Interviewer: The target is shikimate kinase from Desulfonatronospira: MSGFRNKKGNIYLIGPRASGKTTLAEDIAGRTGLKAVDADKALQEEQGQSIQEIVSGQGWEYFRDLESKFLQRTAGSGPMVVATGGGVVLGSANRELLKDFRHLTVYLQAEADLICSRLAEDPKPGQRPALSDLDFREEIRATLEKRQKLYMECADIVLAADQPLELLAEEVYRVYVDKKQEGQ

The starting design is a 92-residue minibinder: MTKEELIKIVKFNFLNLPSGKFEETVRELAKLLTLEDYEELVKRFWKMIKESPDGNIGYLFPLYQLKKAAKEYAKENGIDDSEYDEIFKKYR

Modelled complex:
């Protein structure tokens, strides 16, 4: 029971790499007038290093700490639409932030086949067929299975990532507007 | 680009490239790699994947693209590509 004036909540998009989070964040931003932020891109810009450089030089624990601090800053800076990194849900403090009732957390659920096809997309005329290595698909599936419970823990809504962008954005917008009206 | 410059891109900047540009980079690198170079990169990628508490998609894609490009180059030049698979599995 707080006497504070409530701060407007953010929209957080969670889900694996290649699920379409950044593209969806941009569309939602256009509909709502909110700022769109790609967390991984912004963090790399702040650090002057790629995530790969950070992890190689300082390790995964160091990167996850930077990621967590960045996520916390977004919560204080809203309202905005944040496309999060695929591993953001690994941190328990991050999961508590994503579950805060002030925010709308959207899980873009993608099957391994969709992720594989999107990672392979960008064909050029005369290019060889896209990567279809069965071992790669199985590795993606295994990773998705490990994270599924964590994404589901954080999500207010779950959307199938293979739907048209317009339908995804419309559903997020509808839920966002309903949530704002209820929380006023 | 030199081999060393291409290796640096493959190790440290692959997520920031469009997938078609990364594929071109790895195909160019494959023309310059020795088997020893390939083994060093594969070992490094598996190490990074294993050290992640749960996540490996970000490193899996470039690792599999490297294998694909190296094997494609070997086949195009009449070179047996089975050792690339053996090395790939060795560090898994």
């Amino acid at each position: 029971m707080s006497g504070f004036r409530n701060k407007k909540g953010n929209i957080y998009l969670i889900g694996p790499r290649a699920s379409g989070k950044t593209t969806l964040a941009e569309d939602i931003a256009g509909r709502t007038g909110l700022k769109a932020v790609d967390a991984d891109k912004a963090l790399q810009e702040e650090q002057g290093q790629s995530i790969q450089e950070i992890v190689s030089g300082q390790g995964w624990e160091y990167f996850r700490d930077l990621e967590s601090k960045f996520l916390q800053r977004t919560a204080g800076s809203g309202p905005m639409v944040v496309a999060t990194g695929g591993g953001v849900v690994l941190g328990s403090a991050n999961r508590e932030l994503l579950k805060d009732f002030r925010h709308l957390t959207v899980y873009l659920q993608a099957e391994a086949d969709l992720i594989c096809s999107r990672l392979a997309e960008d064909p050029k005329p005369g290019q060889r067929p896209a990567l279809s290595d069965l071992d790669f698909r199985e590795e993606i599936r295994a990773t998705l299975e490990k994270r599924q419970k964590l994404y589901m823990e954080c999500a207010d809504i779950v959307l199938a990532a293979d739907q048209p962008l317009e339908l995804l954005a419309e559903e997020v917008y509808r839920v966002y507007v309903d949530k704002k009206q209820e929380g006023q | 680009m030199t081999k060393e410059e291409l290796i640096k891109i493959v190790k440290f900047n692959f997520l920031n490239l469009p997938s078609g540009k990364f594929e071109e980079t790895v195909r160019e690198l494959a023309k310059l790699l020795t088997l020893e170079d390939y083994e060093e990169l594969v070992k490094r990628f598996w190490k990074m994947i294993k050290e992640s508490p749960d996540g490996n998609i970000g490193y899996l894609f470039p690792l599999y693209q490297l294998k694909k490009a190296a094997k494609e180059y070997a086949k195009e030049n009449g070179i047996d590509d089975s050792e690339y698979d053996e090395i790939f599995k060795k560090y898994r």

Where do they meet?

Designer: Binder residues 12 to 16 lie against target Arg17 and the stretch from Gln44 to Ser56, while binder Met48, Ser52 and Tyr59 gather around target Trp60. The binder's fourth helix covers a hydrophobic target patch of Leu119, Phe136 and Ile140, flanked by salt bridges. All the structures and outcomes here are computed predictions about the interface, not measurements.

Interviewer: Call the best design so far the reference, and build each variant on it. What does valine in place of Leu15 do?

Designer: It is expected to reduce affinity sharply. This loop leucine rests against target Arg17 and Gln52, and with valine the binder has no reliable placement. The shorter, beta-branched side chain may fail to reach them.

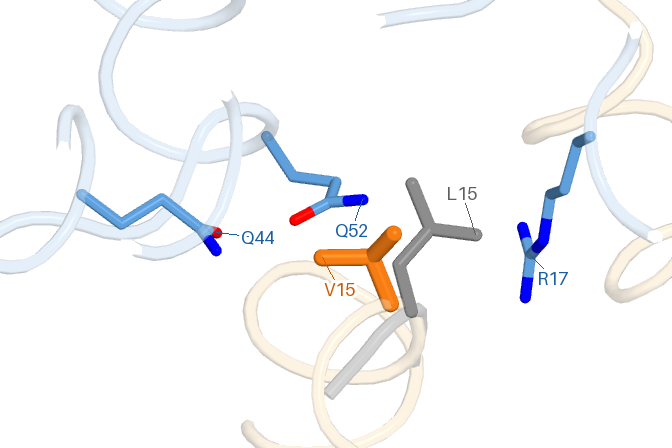
Valine in place of Leu15 near target Arg17 and Gln52, with the old side chain gray, the new one orange and target residues blue. Only one of the repeated predictions is pictured each time, with dashes for its possible hydrogen bonds; the text counts only contacts that most of the models share.

Interviewer: And tyrosine in place of Ser52, with glutamine in place of Asp54?

Designer: Predicted affinity is lower. In this binder loop, Ser52 touches target Trp60 and Asp54 forms a salt bridge with target Arg147. The variant's pose is uncertain, but lost charge or added bulk could be responsible.

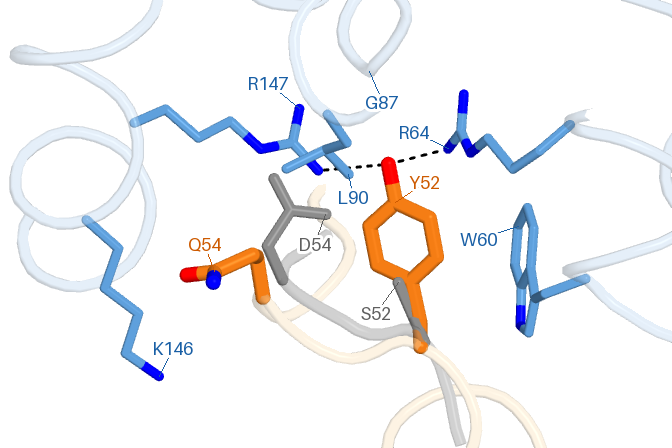
Tyrosine in place of Ser52 and glutamine in place of Asp54, near target Trp60, Leu90 and Arg147.

Interviewer: What about alanine in place of Ser52 and glycine in place of Phe61?

Designer: A large predicted loss, with no dependable pose. Glycine removes the ring that lies on target Leu119 and Phe136 and may loosen the fourth helix, though the alanine could contribute too.

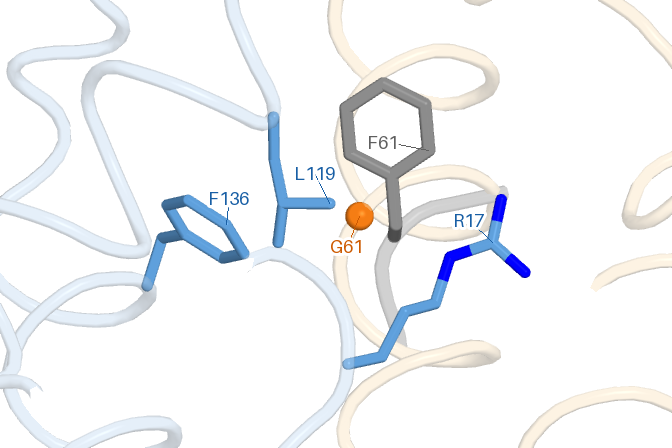
Glycine in place of Phe61, near target Leu119 and Phe136.

Interviewer: Take tyrosine in place of Phe14, glutamate in place of Arg44, methionine in place of Gly55 and isoleucine in place of Phe61.

Designer: That variant comes out behind in the prediction, and its placement is unclear. In the reference, binder Phe14 meets target Gln52, and binder Arg44 hydrogen bonds to target Ser56. Disturbing those, crowding the loop at 55 or losing the ring at 61 could each matter.

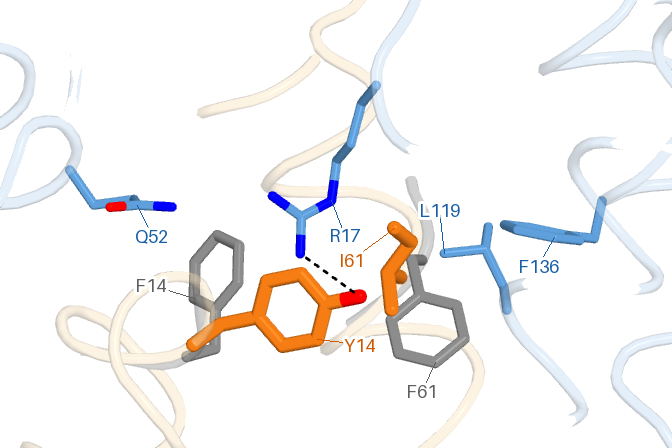
Isoleucine in place of Phe61 and tyrosine in place of Phe14, with target Gln52, Leu119 and Phe136.

Interviewer: How about leucine in place of Phe61 and proline in place of Tyr64?

Designer: The pair is predicted to be damaging. Leucine keeps target Leu119 but loses Phe136, while proline keeps target Phe136 but loses Asp133, Asp135 and Glu139. Binder Met48 and Asp54 also lose contacts, perhaps because proline distorts the helix and shifts the binder.

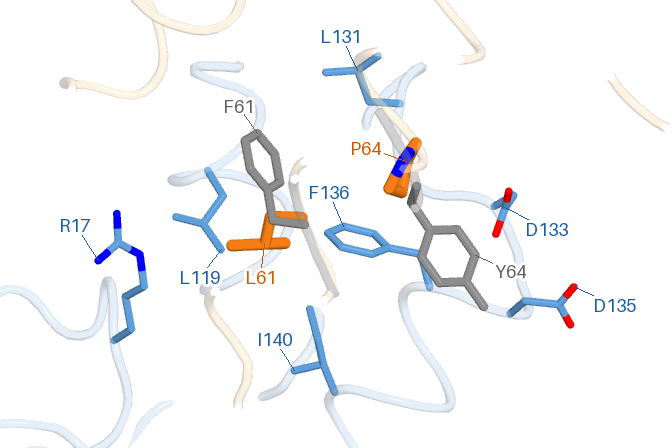
Leucine in place of Phe61 and proline in place of Tyr64, near target Leu119, Asp135 and Phe136.

Interviewer: Proline in place of Phe14, with valine in place of Ile57?

Designer: Predicted affinity is far lower, and no trustworthy complex emerges. Binder Ile57 sits against target Ile140 and Thr143, so valine may leave a gap, while proline may bend the loop beside target Gln52.

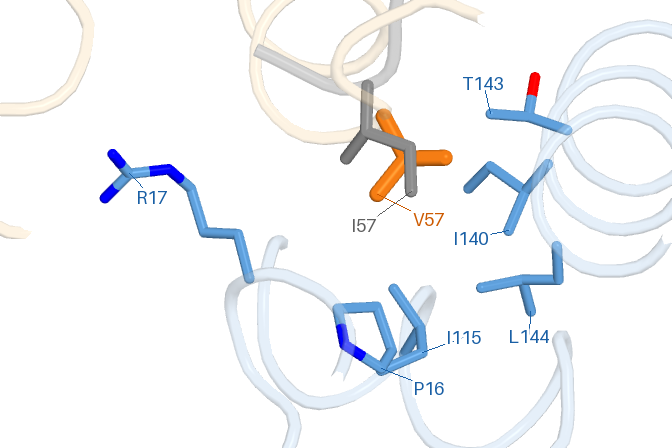
Valine in place of Ile57, near target Ile140 and Thr143.

Interviewer: Consider aspartate in place of Phe14, serine in place of Gly55, arginine in place of Phe61 and lysine in place of Arg92.

Designer: Together they are expected to reduce affinity greatly. The pose is unresolved, but two aromatic residues become charged, and arginine seems poorly suited to the target's hydrophobic patch.

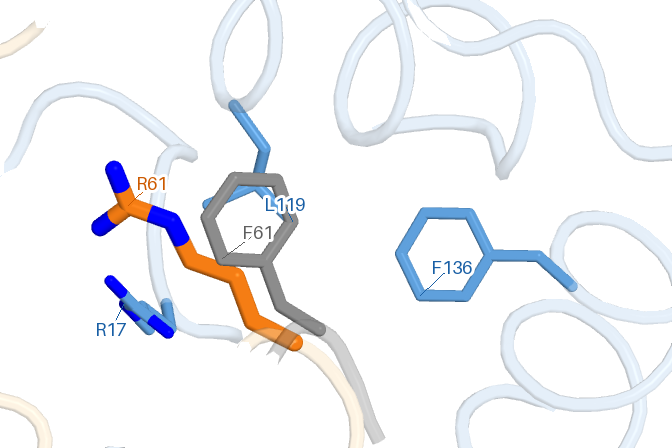
Arginine in place of Phe61, laid onto the earlier design's pose beside target Leu119 and Phe136.

Interviewer: What of asparagine in place of Tyr64?

Designer: It is predicted to be severely damaging. The tyrosine spans target Asp133, Asp135, Phe136 and Glu139, and without it the binder cannot be placed with confidence. A small amide probably cannot cover that surface.

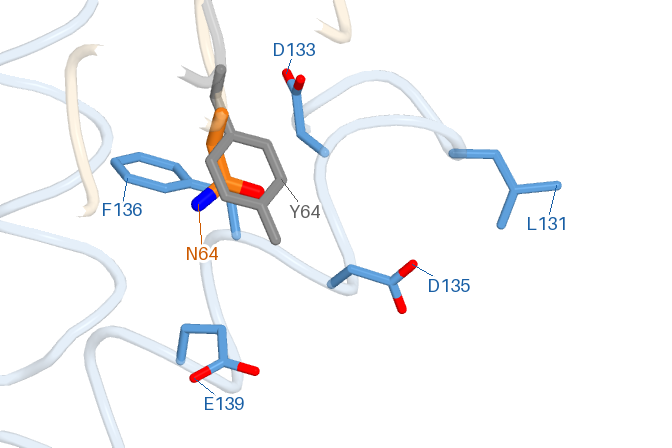
Asparagine in place of Tyr64, near target Asp135, Phe136 and Glu139.

Interviewer: Now aspartate in place of Phe12, aspartate in place of Glu24, glutamate in place of Lys67 and tyrosine in place of Arg92?

Designer: This falls far behind in the prediction, without a settled pose. Binder Phe12 lies on target Glu53, and binder Lys67 and Arg92 pair with target Asp133 and Glu139. Adding acids and removing bases plausibly works against those acidic partners.

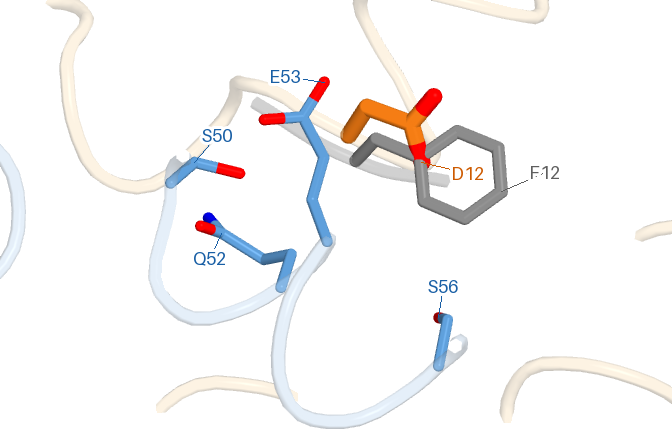
Aspartate in place of Phe12, near target Ser50, Glu53 and Ser56.

Interviewer: And glutamine in place of Met48?

Designer: It is expected to enhance affinity, so this variant replaces the starting design as the reference. This third-helix position keeps its backbone hydrogen bond to target Trp60 and trades packing against target Val55 for a hydrogen bond to Ser56. An amide appears to suit this partly polar spot.

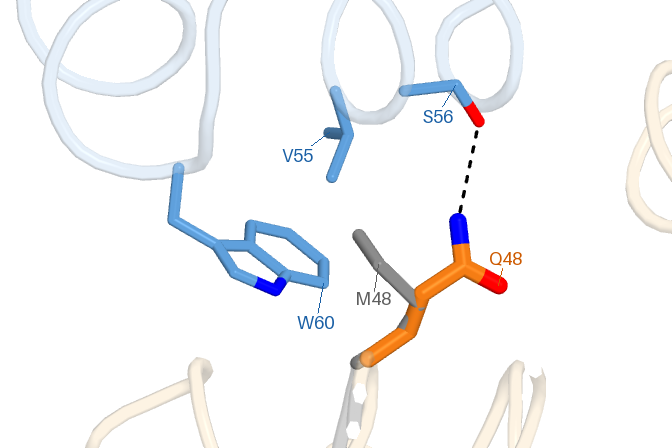
Glutamine in place of Met48, near target Val55, Ser56 and Trp60.

Interviewer: Take glutamate in place of Asp37, methionine in place of Arg44, aspartate in place of Asn56 and lysine in place of Arg92.

Designer: A predicted gain, and all four carry forward. Binder Asp56 stays against target Trp60, the lysine preserves the salt bridge to target Glu139, and binder Asp54 now touches target Lys146. However, binder positions 44 and 48 both lose their hydrogen bonds to target Ser56. Extra negative charge near target Arg147 might help, but the contacts don't clearly explain the result.

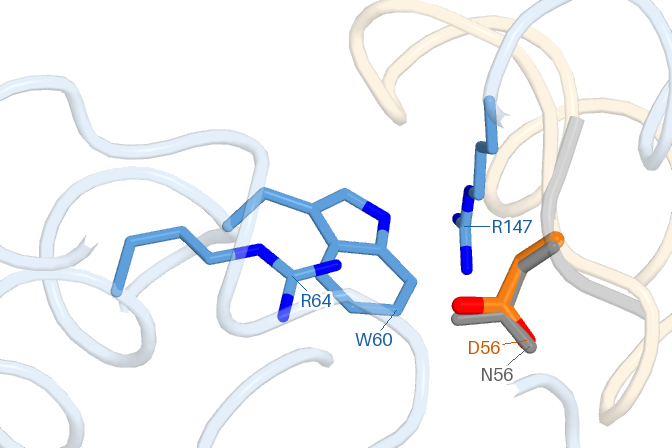
Aspartate in place of Asn56, near target Trp60, Arg64 and Arg147.

Interviewer: What about glutamine in place of Glu23 and alanine in place of Val26?

Designer: Predicted affinity is higher, and both second-helix mutations join the reference. Binder Glu23 sits close to target Asp122, so neutral glutamine may relieve repulsion while only grazing the target. Position 26 makes no consistent contact either way, and its share is unknown.

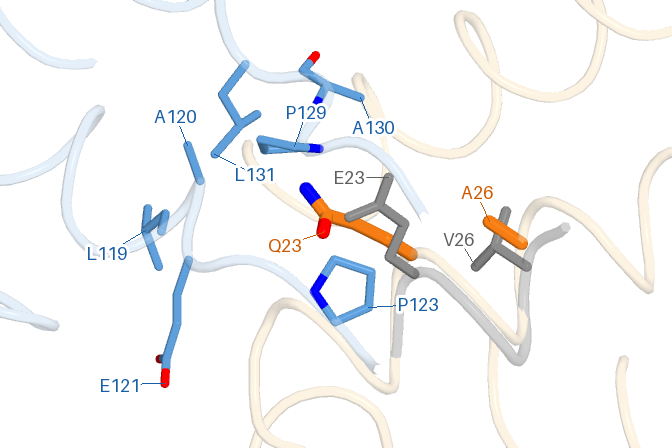
Glutamine in place of Glu23 and alanine in place of Val26, with target Leu119, Glu121 and Pro123.

Interviewer: Asparagine in place of Leu15, with tyrosine in place of Gln23?

Designer: That is a predicted loss. Asparagine exchanges packing on target Arg17 for a hydrogen bond, and tyrosine finds no steady partner. Binder Asp54 and Ile57 also lose some packing, which the new bond may not repay.

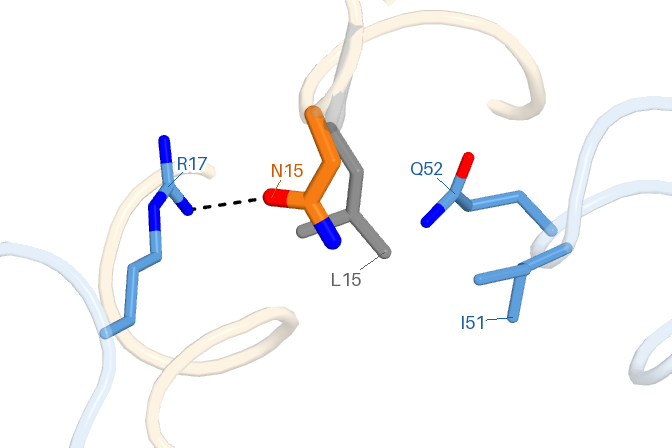
Asparagine in place of Leu15, near target Arg17 and Gln52.

Interviewer: How about aspartate in place of Asn13 and glycine in place of Pro62?

Designer: These are predicted to be advantageous, and both are kept. Binder position 13 still only brushes target Ser50 and Gln52, and 62 has no lasting contact. Elsewhere, binder Gln23 and Gln48 gain hydrogen bonds to the target's Leu119 backbone and Trp60, respectively, while binder Ser19 leaves Leu119. Binder Ile57 trades target Leu144 for Arg17. Removing a helical proline may let the binder settle differently.

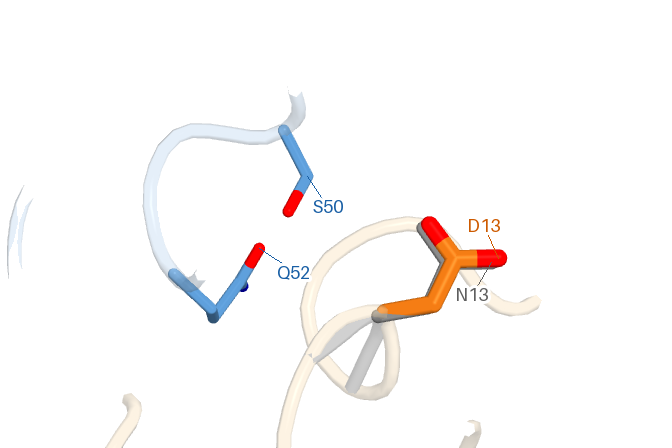
Aspartate in place of Asn13, near target Ser50 and Gln52.

Interviewer: Consider tyrosine in place of Phe14, arginine in place of Tyr59, tyrosine in place of Phe61 and methionine in place of Glu72.

Designer: Predicted affinity is much lower. The arginine barely reaches target Trp60, where Tyr59 packs in the reference, and binder Gln48 loses a hydrogen bond there. Binder Tyr61 keeps its packing and adds a bond to the target's Leu119 backbone, so weaker contact around Trp60 seems the likelier cause.

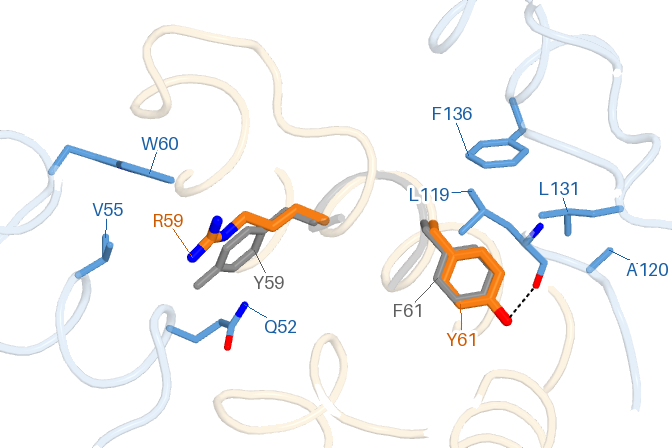
Arginine in place of Tyr59 and tyrosine in place of Phe61, with target Trp60, Leu119 and Phe136.

Interviewer: And alanine in place of Phe14, with methionine in place of Leu15?

Designer: The variant comes out behind in the prediction. Methionine holds target Arg17 and adds a backbone hydrogen bond, but neither new residue sits firmly against target Gln52. That may explain the loss, although hydrogen bonds also rearrange elsewhere.

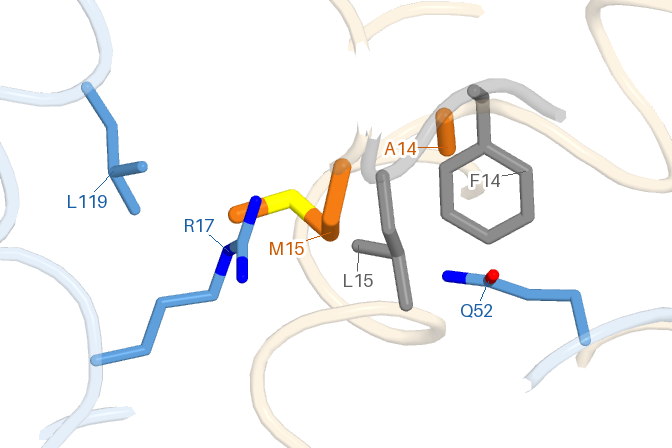
Alanine in place of Phe14 and methionine in place of Leu15, near target Arg17 and Gln52.

Interviewer: Which design is best overall?

Designer: The reference carrying Asp13, Gln23, Ala26, Glu37, Met44, Gln48, Asp56, Gly62 and Lys92. Its interface is confidently modelled, and its predicted affinity is far higher than the starting design's.

Its sequence is: MTKEELIKIVKFDFLNLPSGKFQETARELAKLLTLEEYEELVKMFWKQIKESPDGDIGYLFGLYQLKKAAKEYAKENGIDDSEYDEIFKKYK

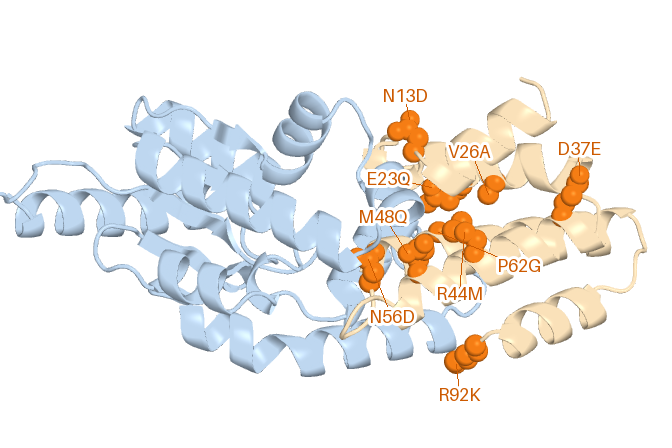
The final complex, with the target pale blue, the binder pale orange and side chains that differ from the start as orange spheres.

Interviewer: So what does this target want from a binder?

Designer: The predictions favor keeping large packing side chains. Single mutations make the clearest case for binder Leu15 against target Arg17 and Gln52, and binder Tyr64 across target Phe136 and Glu139. Combined mutations suggest keeping the binder's Phe12 and Phe14, Ile57 and Phe61 on the hydrophobic patch, and Tyr59 on target Trp60.

Around these, they favor glutamine at binder position 48, a neutral amide at 23 near target Asp122, an acid at 54 for target Arg147 and a base at 92 for target Glu139, though only position 48 is tested alone. They disfavor shrinking the packing residues or replacing them with charges or proline, and an added hydrogen bond does not reliably make up for lost packing.